Biochemist: How does a small protein grip a site made largely of β-strands, where backbone groups need hydrogen bonds and greasy side chains lie among charged ones?

Structural biologist: That is the problem posed by our target, a phenazine biosynthesis protein from Actinomycetes. All structures and binding effects here are computed predictions, with no experimental measurements behind them.

Biochemist: The target sequence is: MDESDLARALAALHLSSDELVASAWIDNGPGWMGLVLRDAAAVLALQPDFAAFGDLDVGVIGAHPEGGPADYEVRAFVPGVGINEDPVTGSLNAGFGVWLIESGAAPASYTVAQGTTLGRTGRVSVWAEDGEIWVGGTTRVRITGEVEF

The starting minibinder, 93 residues long, is: GRLYINPNFFFRSDELSDEELEELIAAAARIAREEGTEVVILFETPHGDFVRLRFYPTGILRFRIAEFEGSPRSDEEILADVLRVLEAIARAL

A model of the two together, with the target as the first chain:
């Protein structure tokens, strides 16, 4: 992971390096800078300076205390695509799942709350099954179709 | 409905050029016919929609575009991403 990109992300998030529990580049195609913070409160307190991100895609995760709305809180910062923060992000949650379950930092099955600071109630399940990581949640189908080829 | 994603085959569509997306779709269609097997492509759009393309060996592509229920997108956000995908399908097939 590029140290200058990490320093820029931490600065944009108003974080010092000692507030960061772990970081990794999540190389899952699009790519995410993944940051683990102390807890969900630290994640929810972030007030990103999106102009300072450039085109970095940054994901943050932190554990909720027992009895919270989910096991973890996740936020996804994607200023390069024009929305700044994505309320629910499948690719990021998948990347965190692979990283954190395989390293043993997270349990083999956990739930995620995302979109909280945007007034959204995103809920995502992440689990390991038969040597693979899965991401799931309730979805609403918007468009279907068929094409002959 | 329920969405299940395997991250080993997951990508976001803006990481591919229009030509790369078209080539992927054309290859999936070719493989489905030549190998006599279903081929599935699943990806996320920049605004967080999930696109599943299922290619049948019979020469039918069925596609589905969905969003997480707790995070509705605006019509404008959906339209741009969806039109790019539909255009890539049309050009590839």
């Amino acid at each position: 992971m590029d140290e200058s990109d990490l320093a820029r992300a931490l600065a944009a998030l108003h974080l010092s390096s000692d507030e960061l529990v772990a970081s990794a580049w999540i190389d899952n195609g699009p790519g995410w800078m993944g940051l683990v913070l102390r807890d969900a409160a630290a994640v929810l307190a972030l007030q990103p300076d999106f102009a300072a991100f450039g085109d970095l895609d940054v994901g943050v995760i932190g554990a909720h205390p027992e009895g919270g709305p989910a096991d973890y809180e996740v936020r996804a910062f994607v200023p390069g695509v024009g929305i700044n923060e994505d309320p629910v992000t499948g690719s990021l949650n998948a990347g965190f799942g692979v990283w954190l379950i395989e390293s043993g930092a997270a349990p083999a099955s956990y739930t995620v709350a995302q979109g909280t600071t945007l007034g959204r109630t995103g809920r995502v399940s992440v689990w390991a099954e038969d040597g693979e990581i899965w991401v799931g949640g309730t979805t609403r189908v918007r468009i279907t179709g068929e094409v002959e080829f | 409905g329920r969405l299940y994603i395997n991250p080993n085959f997951f990508f976001r569509s803006d990481e591919l050029s229009d030509e790369e997306l078209e080539e992927l779709i054309a290859a999936a269609a070719r493989i489905a016919r030549e190998e006599g097997t279903e081929v599935v492509i699943l990806f996320e759009t920049p605004h967080g929609d999930f696109v599943r393309l299922r290619f049948y060996p019979t020469g039918i592509l069925r596609f589905r575009i969905a969003e997480f229920e707790g995070s509705p997108r605006s019509d404008e956000e959906i339209l741009a991403d969806v039109l790019r995908v539909l255009e890539a399908i049309a050009r590839a097939l």

Each step changes the parent, meaning the best design so far. What does Leu93→Val do at the binder's C-terminus?

Structural biologist: Predicted binding is essentially unchanged, so the parent stays. Leucine and valine both rest against target Phe149, which suggests that the smaller hydrophobic side chain suffices.

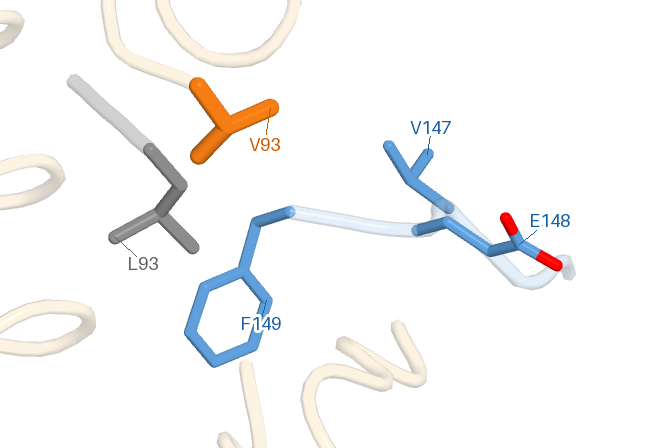
Leu93→Val near target Phe149, with the old side chain gray, the new one orange and target residues blue. Throughout, dashed lines are the polar contacts of just the one model drawn; the description keeps to bonds found in a majority of the models.

Biochemist: What about Phe11→Ser with Glu44→Arg?

Structural biologist: The pair ranks lower, and the binder cannot be placed reliably. Its loop residue Phe11 has no steady target contact, but Glu44, on strand 2, hydrogen-bonds to target Ser91 and the Gly90 backbone. Arginine might seem suited to nearby target Asp86, yet it cannot replace glutamate as an acceptor. Either change could be responsible.

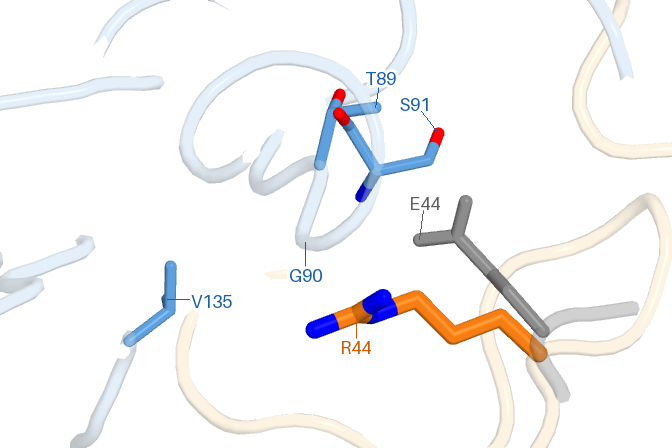
Glu44→Arg, overlaid on the parent's pose, with target Thr89, Gly90, Ser91 and Val135.

Biochemist: And Phe55→Tyr on strand 3, with Ile60→His on strand 4?

Structural biologist: The ranking is about the same. Tyrosine preserves the aromatic contact with target Phe149, while histidine keeps isoleucine's contact with target Glu148 and loses the one with Glu146.

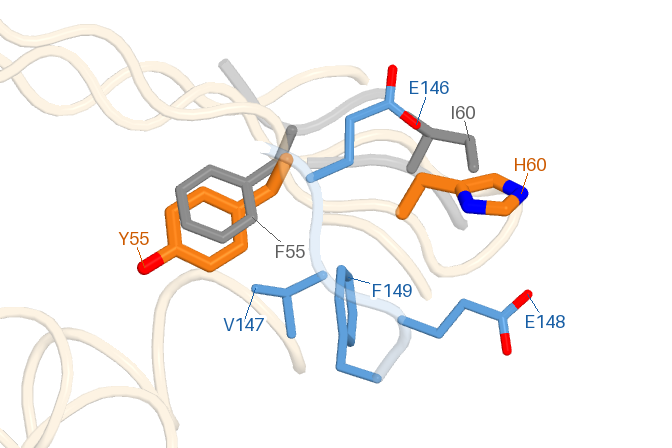
Ile60→His and Phe55→Tyr beside target Glu146 through Phe149.

Biochemist: How does Leu3→Pro fare on strand 1?

Structural biologist: Predicted binding is reduced, with no dependable pose. Binder Leu3 lies against target Thr139 and pairs its backbone with Gly137. Proline lacks an amide hydrogen and restricts the backbone, so it probably disrupts that pairing.

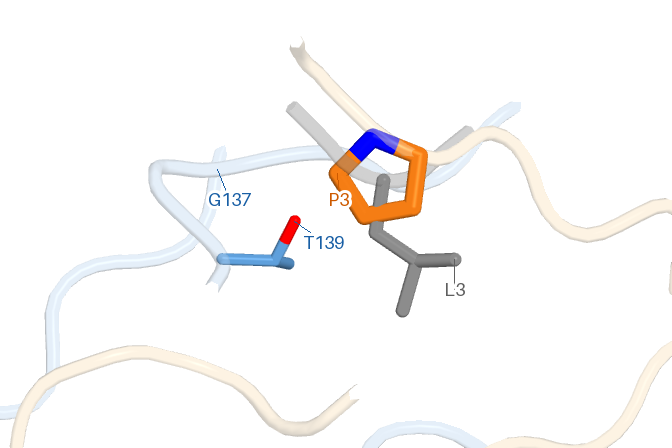
Leu3→Pro beside target Gly137 and Thr139.

Biochemist: Suppose Glu44→Arg comes with Asp75→Gly?

Structural biologist: Predicted affinity decreases, and the placement is uncertain. Besides replacing the acceptor at binder position 44, this removes the helix 2 carboxylate that forms a salt bridge with target Arg142. Glycine may also loosen the helix, and these effects cannot be separated.

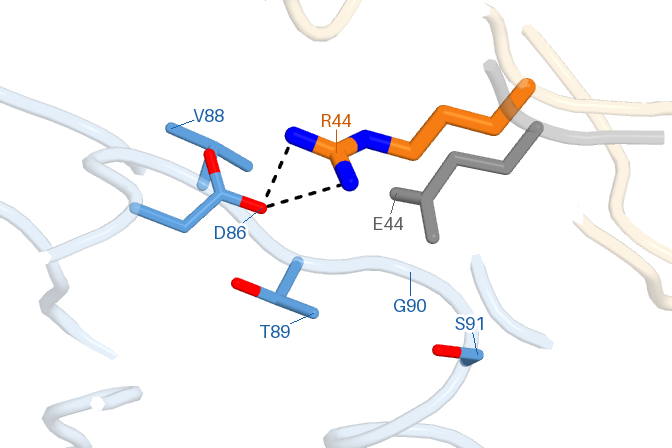
Glu44→Arg with target Asp86, Gly90 and Ser91.

Biochemist: What happens with Asp14→Ser?

Structural biologist: Predicted binding is about unchanged. This binder loop position only grazes target Val81, and serine finds no consistent partner, so little seems to be at stake.

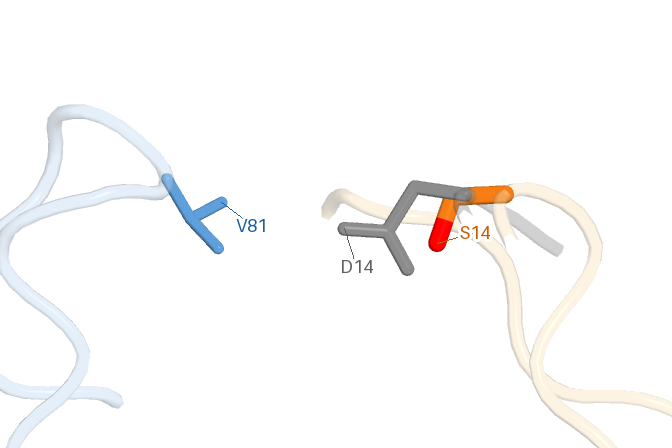
Asp14→Ser near target Val81.

Biochemist: And Phe68→Asn, on strand 4?

Structural biologist: It ranks lower, with no clear bound arrangement. The parent's ring nestles among target Val88, Val124, Gly137 and Thr139. A small polar amide is probably a poor filler for that largely nonpolar space.

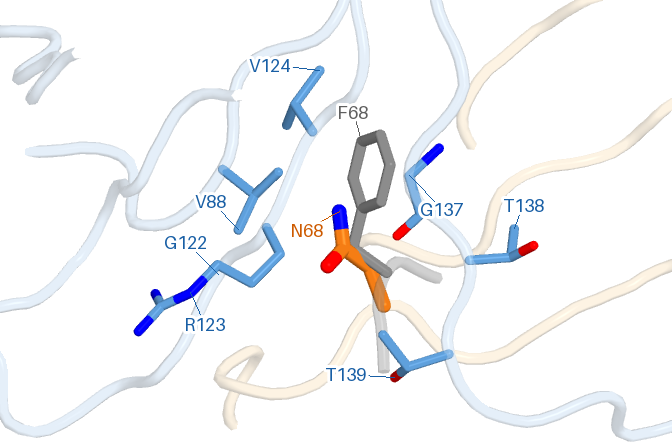
Phe68→Asn among target Val88, Val124, Gly137 and Thr139.

Biochemist: On the same strand, what do Phe63→His and Ala66→Lys do?

Structural biologist: They leave predicted binding roughly unchanged. Histidine loses contact with target Thr144 but keeps the backbone hydrogen bond to Gly145, and lysine touches target Val141 as alanine does. The preserved strand pairing may explain the tolerance.

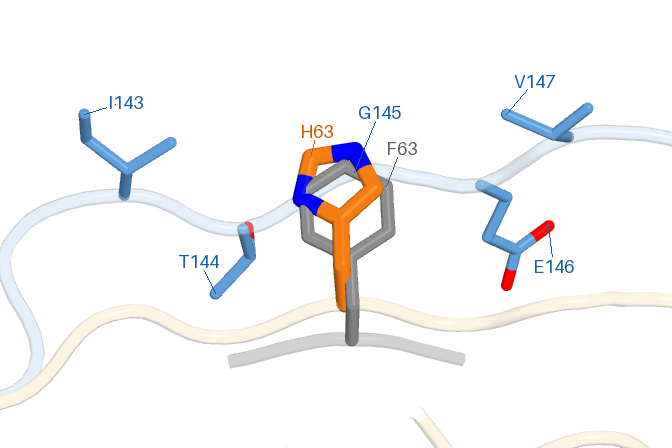
Phe63→His along target Ile143 through Val147.

Biochemist: What about Phe63→Tyr alone?

Structural biologist: It ranks about level with the parent. Tyrosine retains the contacts with target Thr144 and Gly145 and also reaches Glu146 and Val147. Touching more residues does not automatically improve a prediction.

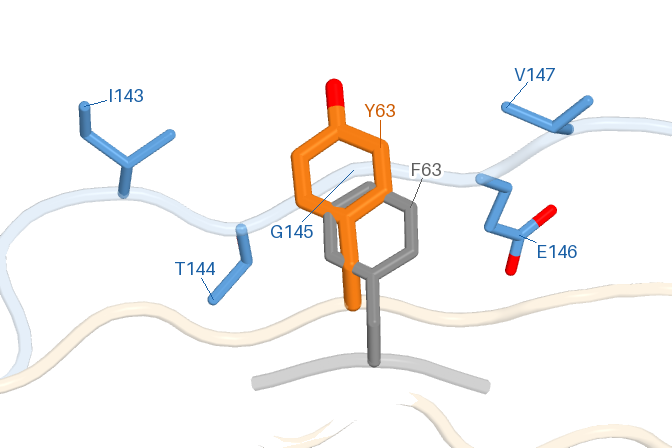
Phe63→Tyr along target Ile143 through Val147.

Biochemist: How about Glu44→Ser with Ser71→Trp?

Structural biologist: Predicted binding is reduced, and the pose is unresolved. Serine may be too short to reach glutamate's partners, target Gly90 and Ser91. Tryptophan may also crowd the spot where the binder's loop meets target Pro87 and Val88. Neither explanation is isolated.

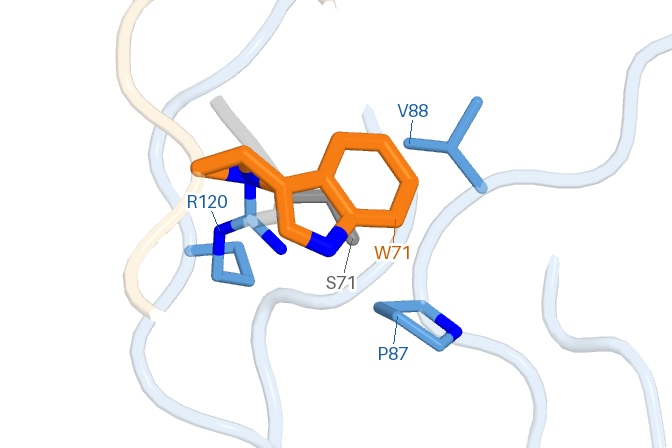
Ser71→Trp near target Pro87, Val88 and Arg120.

Biochemist: And Phe63→Pro with Phe68→Tyr?

Structural biologist: That variant ranks lower and has no trustworthy placement. Proline could break the backbone pairing with target Gly145, while tyrosine could push a hydroxyl against target Val88 and Val124. Whether tyrosine alone is tolerated remains open.

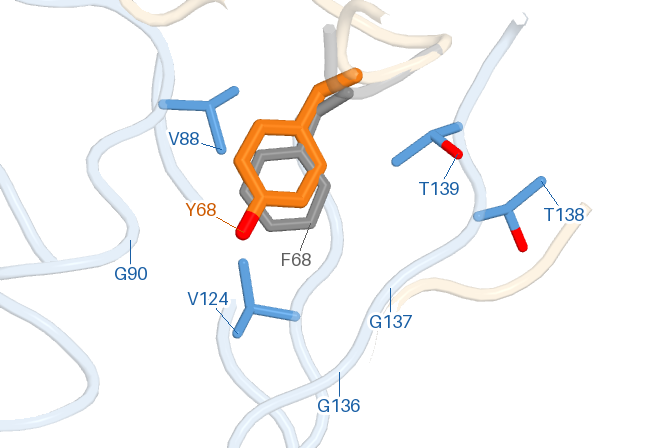
Phe68→Tyr among target Val88, Val124, Gly137 and Thr139.

Biochemist: So the parent is still the starting design. What do Arg2→Glu and Ile5→Met do on strand 1?

Structural biologist: Predicted binding is improved, and both changes enter the new parent. Binder position 2 only skims target Gly137 through Thr139 with either charge. Methionine keeps the backbone hydrogen bond to target Val135 and adds packing against it and Gly90. Elsewhere, binder Ile65 loses its packing with target Ile143, as does binder Phe68 with target Thr139. Methionine's flexible reach may help, but the credit belongs to the pair.

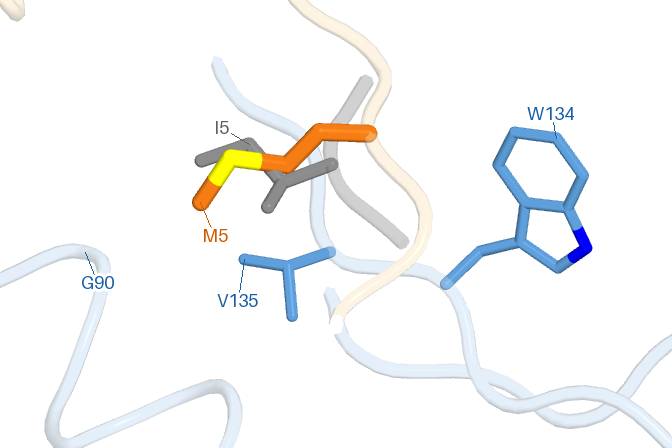
Ile5→Met with target Gly90, Trp134 and Val135.

Biochemist: What does Pro72→Asp do in the loop after strand 4?

Structural biologist: Predicted affinity increases greatly, and this becomes the parent. Proline only brushes target Arg120 and Arg140, whereas aspartate settles against Arg120. Binder Ser71 gains a backbone hydrogen bond to that arginine, and binder Glu44 and Pro46 gain packing with target Ser91 and Val81, respectively. A negative charge plausibly suits these arginines, and removing proline may also let the loop adjust.

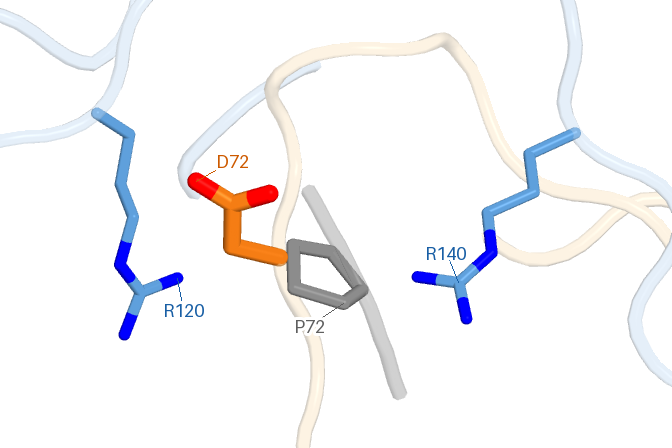
Pro72→Asp near target Arg120 and Arg140.

Biochemist: How does Phe63→Leu compare with that parent?

Structural biologist: Predicted binding is practically unchanged. Leucine gives up the ring's contacts with target Thr144 and Val147 but still touches Gly145 and pairs with its backbone. Again, the backbone seems to matter more than the ring.

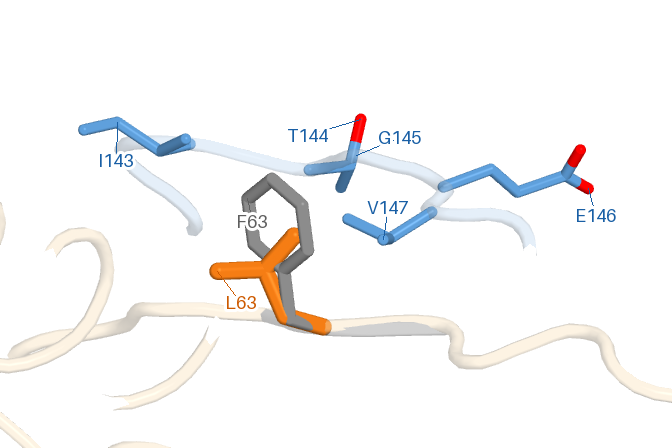
Phe63→Leu along target Ile143 through Val147.

Biochemist: And Ile65→Met with Asp72→Leu?

Structural biologist: Together they rank far lower. On strand 4, methionine keeps isoleucine's backbone bonds to target Arg142 and Ile143 and its packing against Ile143. Leucine touches target Pro87 and Arg120 but carries no charge. Among the losses elsewhere, binder Gly70 no longer bonds to target Thr121, and binder Phe68 leaves target Val124. I suspect the missing aspartate, although methionine may contribute.

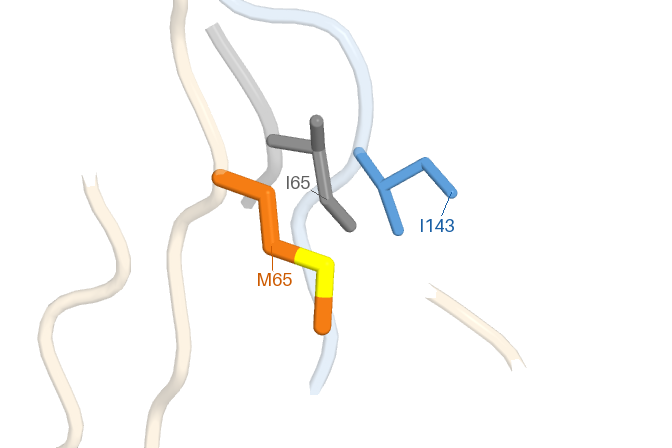
Ile65→Met beside target Ile143.

Biochemist: What about Arg62→Ala and Arg64→Ala, both on strand 4?

Structural biologist: The ranking hardly moves, so the parent stays. Binder Arg62 forms a salt bridge with target Glu146, and binder Arg64 lies across target Val141 and Thr144. The alanines scarcely reach those residues. Perhaps the salt bridge gains little over contact with water.

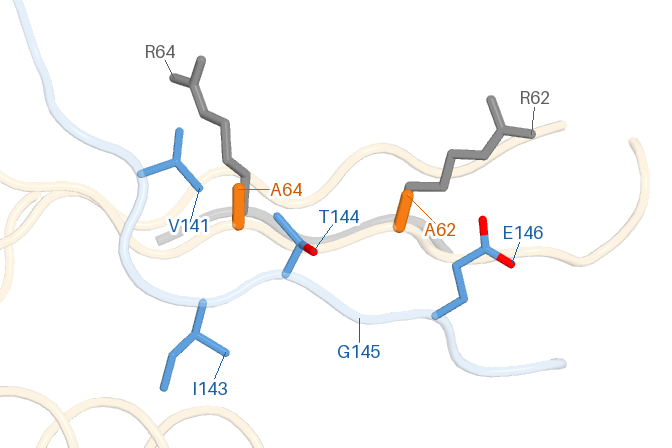
Arg64→Ala and Arg62→Ala facing target Val141, Thr144 and Glu146.

Biochemist: What does Pro7→Ala do, just after strand 1?

Structural biologist: It ranks higher and is carried forward. In the parent, proline makes only glancing contact with target Ile133. Alanine fits against target Ala94 and Ile133 and forms a backbone hydrogen bond with Ile133. The restored amide hydrogen probably extends the strand pairing.

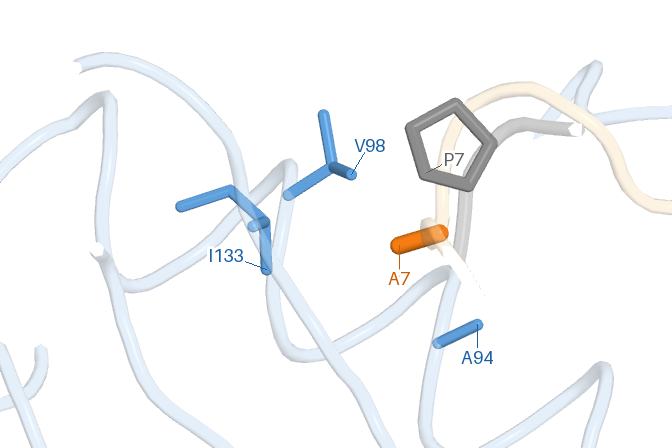
Pro7→Ala, with the old binder overlaid on the new pose, near target Ala94, Val98 and Ile133.

Biochemist: And His47→Phe, in the loop after strand 2?

Structural biologist: Predicted affinity decreases, so histidine stays. Both rings contact target Val81 and Ile83, so the local contacts do not explain it. Elsewhere, binder Phe63 and Phe68 lose contact with target Val147 and Gly136, respectively, and binder Arg73 loses its hydrogen bond to the backbone of target Val88, which may reflect a wider shift.

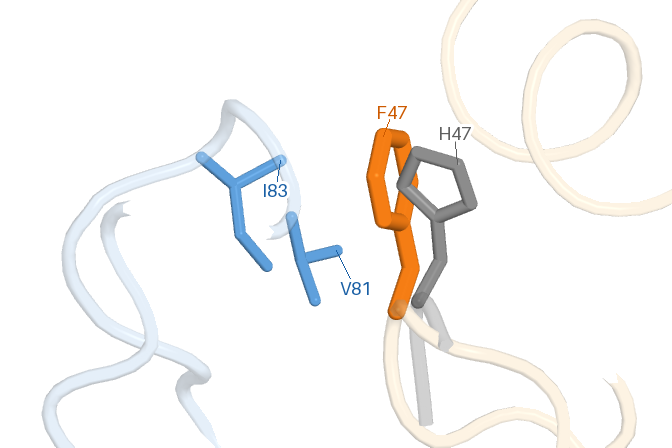
His47→Phe beside target Val81 and Ile83.

Biochemist: Which design is best overall?

Structural biologist: The one carrying Arg2→Glu, Ile5→Met, Pro7→Ala and Pro72→Asp. It ranks far higher than the start, and its interface is confidently predicted.

Its sequence is: GELYMNANFFFRSDELSDEELEELIAAAARIAREEGTEVVILFETPHGDFVRLRFYPTGILRFRIAEFEGSDRSDEEILADVLRVLEAIARAL

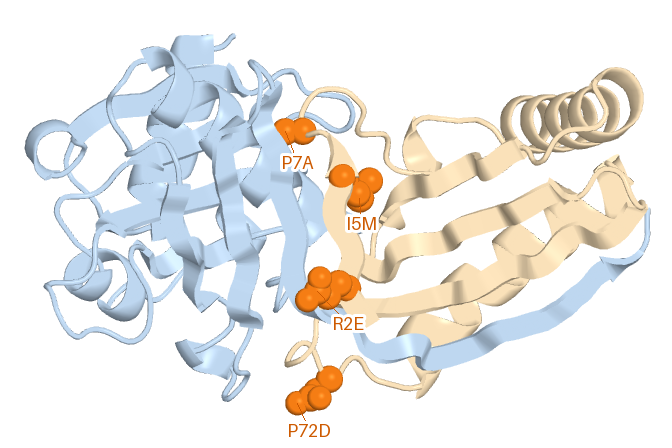
The final complex, with the target pale blue, the binder pale orange and side chains that differ from the start as orange spheres.

Biochemist: What, then, does this target want from a binder?

Structural biologist: The predictions favor backbone pairing along two stretches. Binder residues 1 to 7 follow target Thr139 back to Ile133, and binder residues 59 to 69 follow target Phe149 back to Thr138. Alanine is preferred over proline at binder position 7, and methionine at 5 is favored in company with glutamate at 2.

They also favor a hydrophobic ring at binder position 68, against target Val88 and Val124, and acidic side chains facing the target's arginines. In the final model, binder Asp72 forms a salt bridge with target Arg140, binder Asp75 with target Arg142, and binder Glu67 with both, although only Asp72 is supported by a single change. Histidine is preferred over phenylalanine at binder position 47. Binder Glu44 looks worth keeping as an acceptor for target Gly90 and Ser91, with the caveat that its replacements always come with another change.

Binder positions 14, 55, 60, 62, 63, 64, 66 and 93 allow some side-chain variation without a clear gain. The predictions argue against proline within the paired strands, a small polar residue at 68, and probably the loss of the negative charge at 72.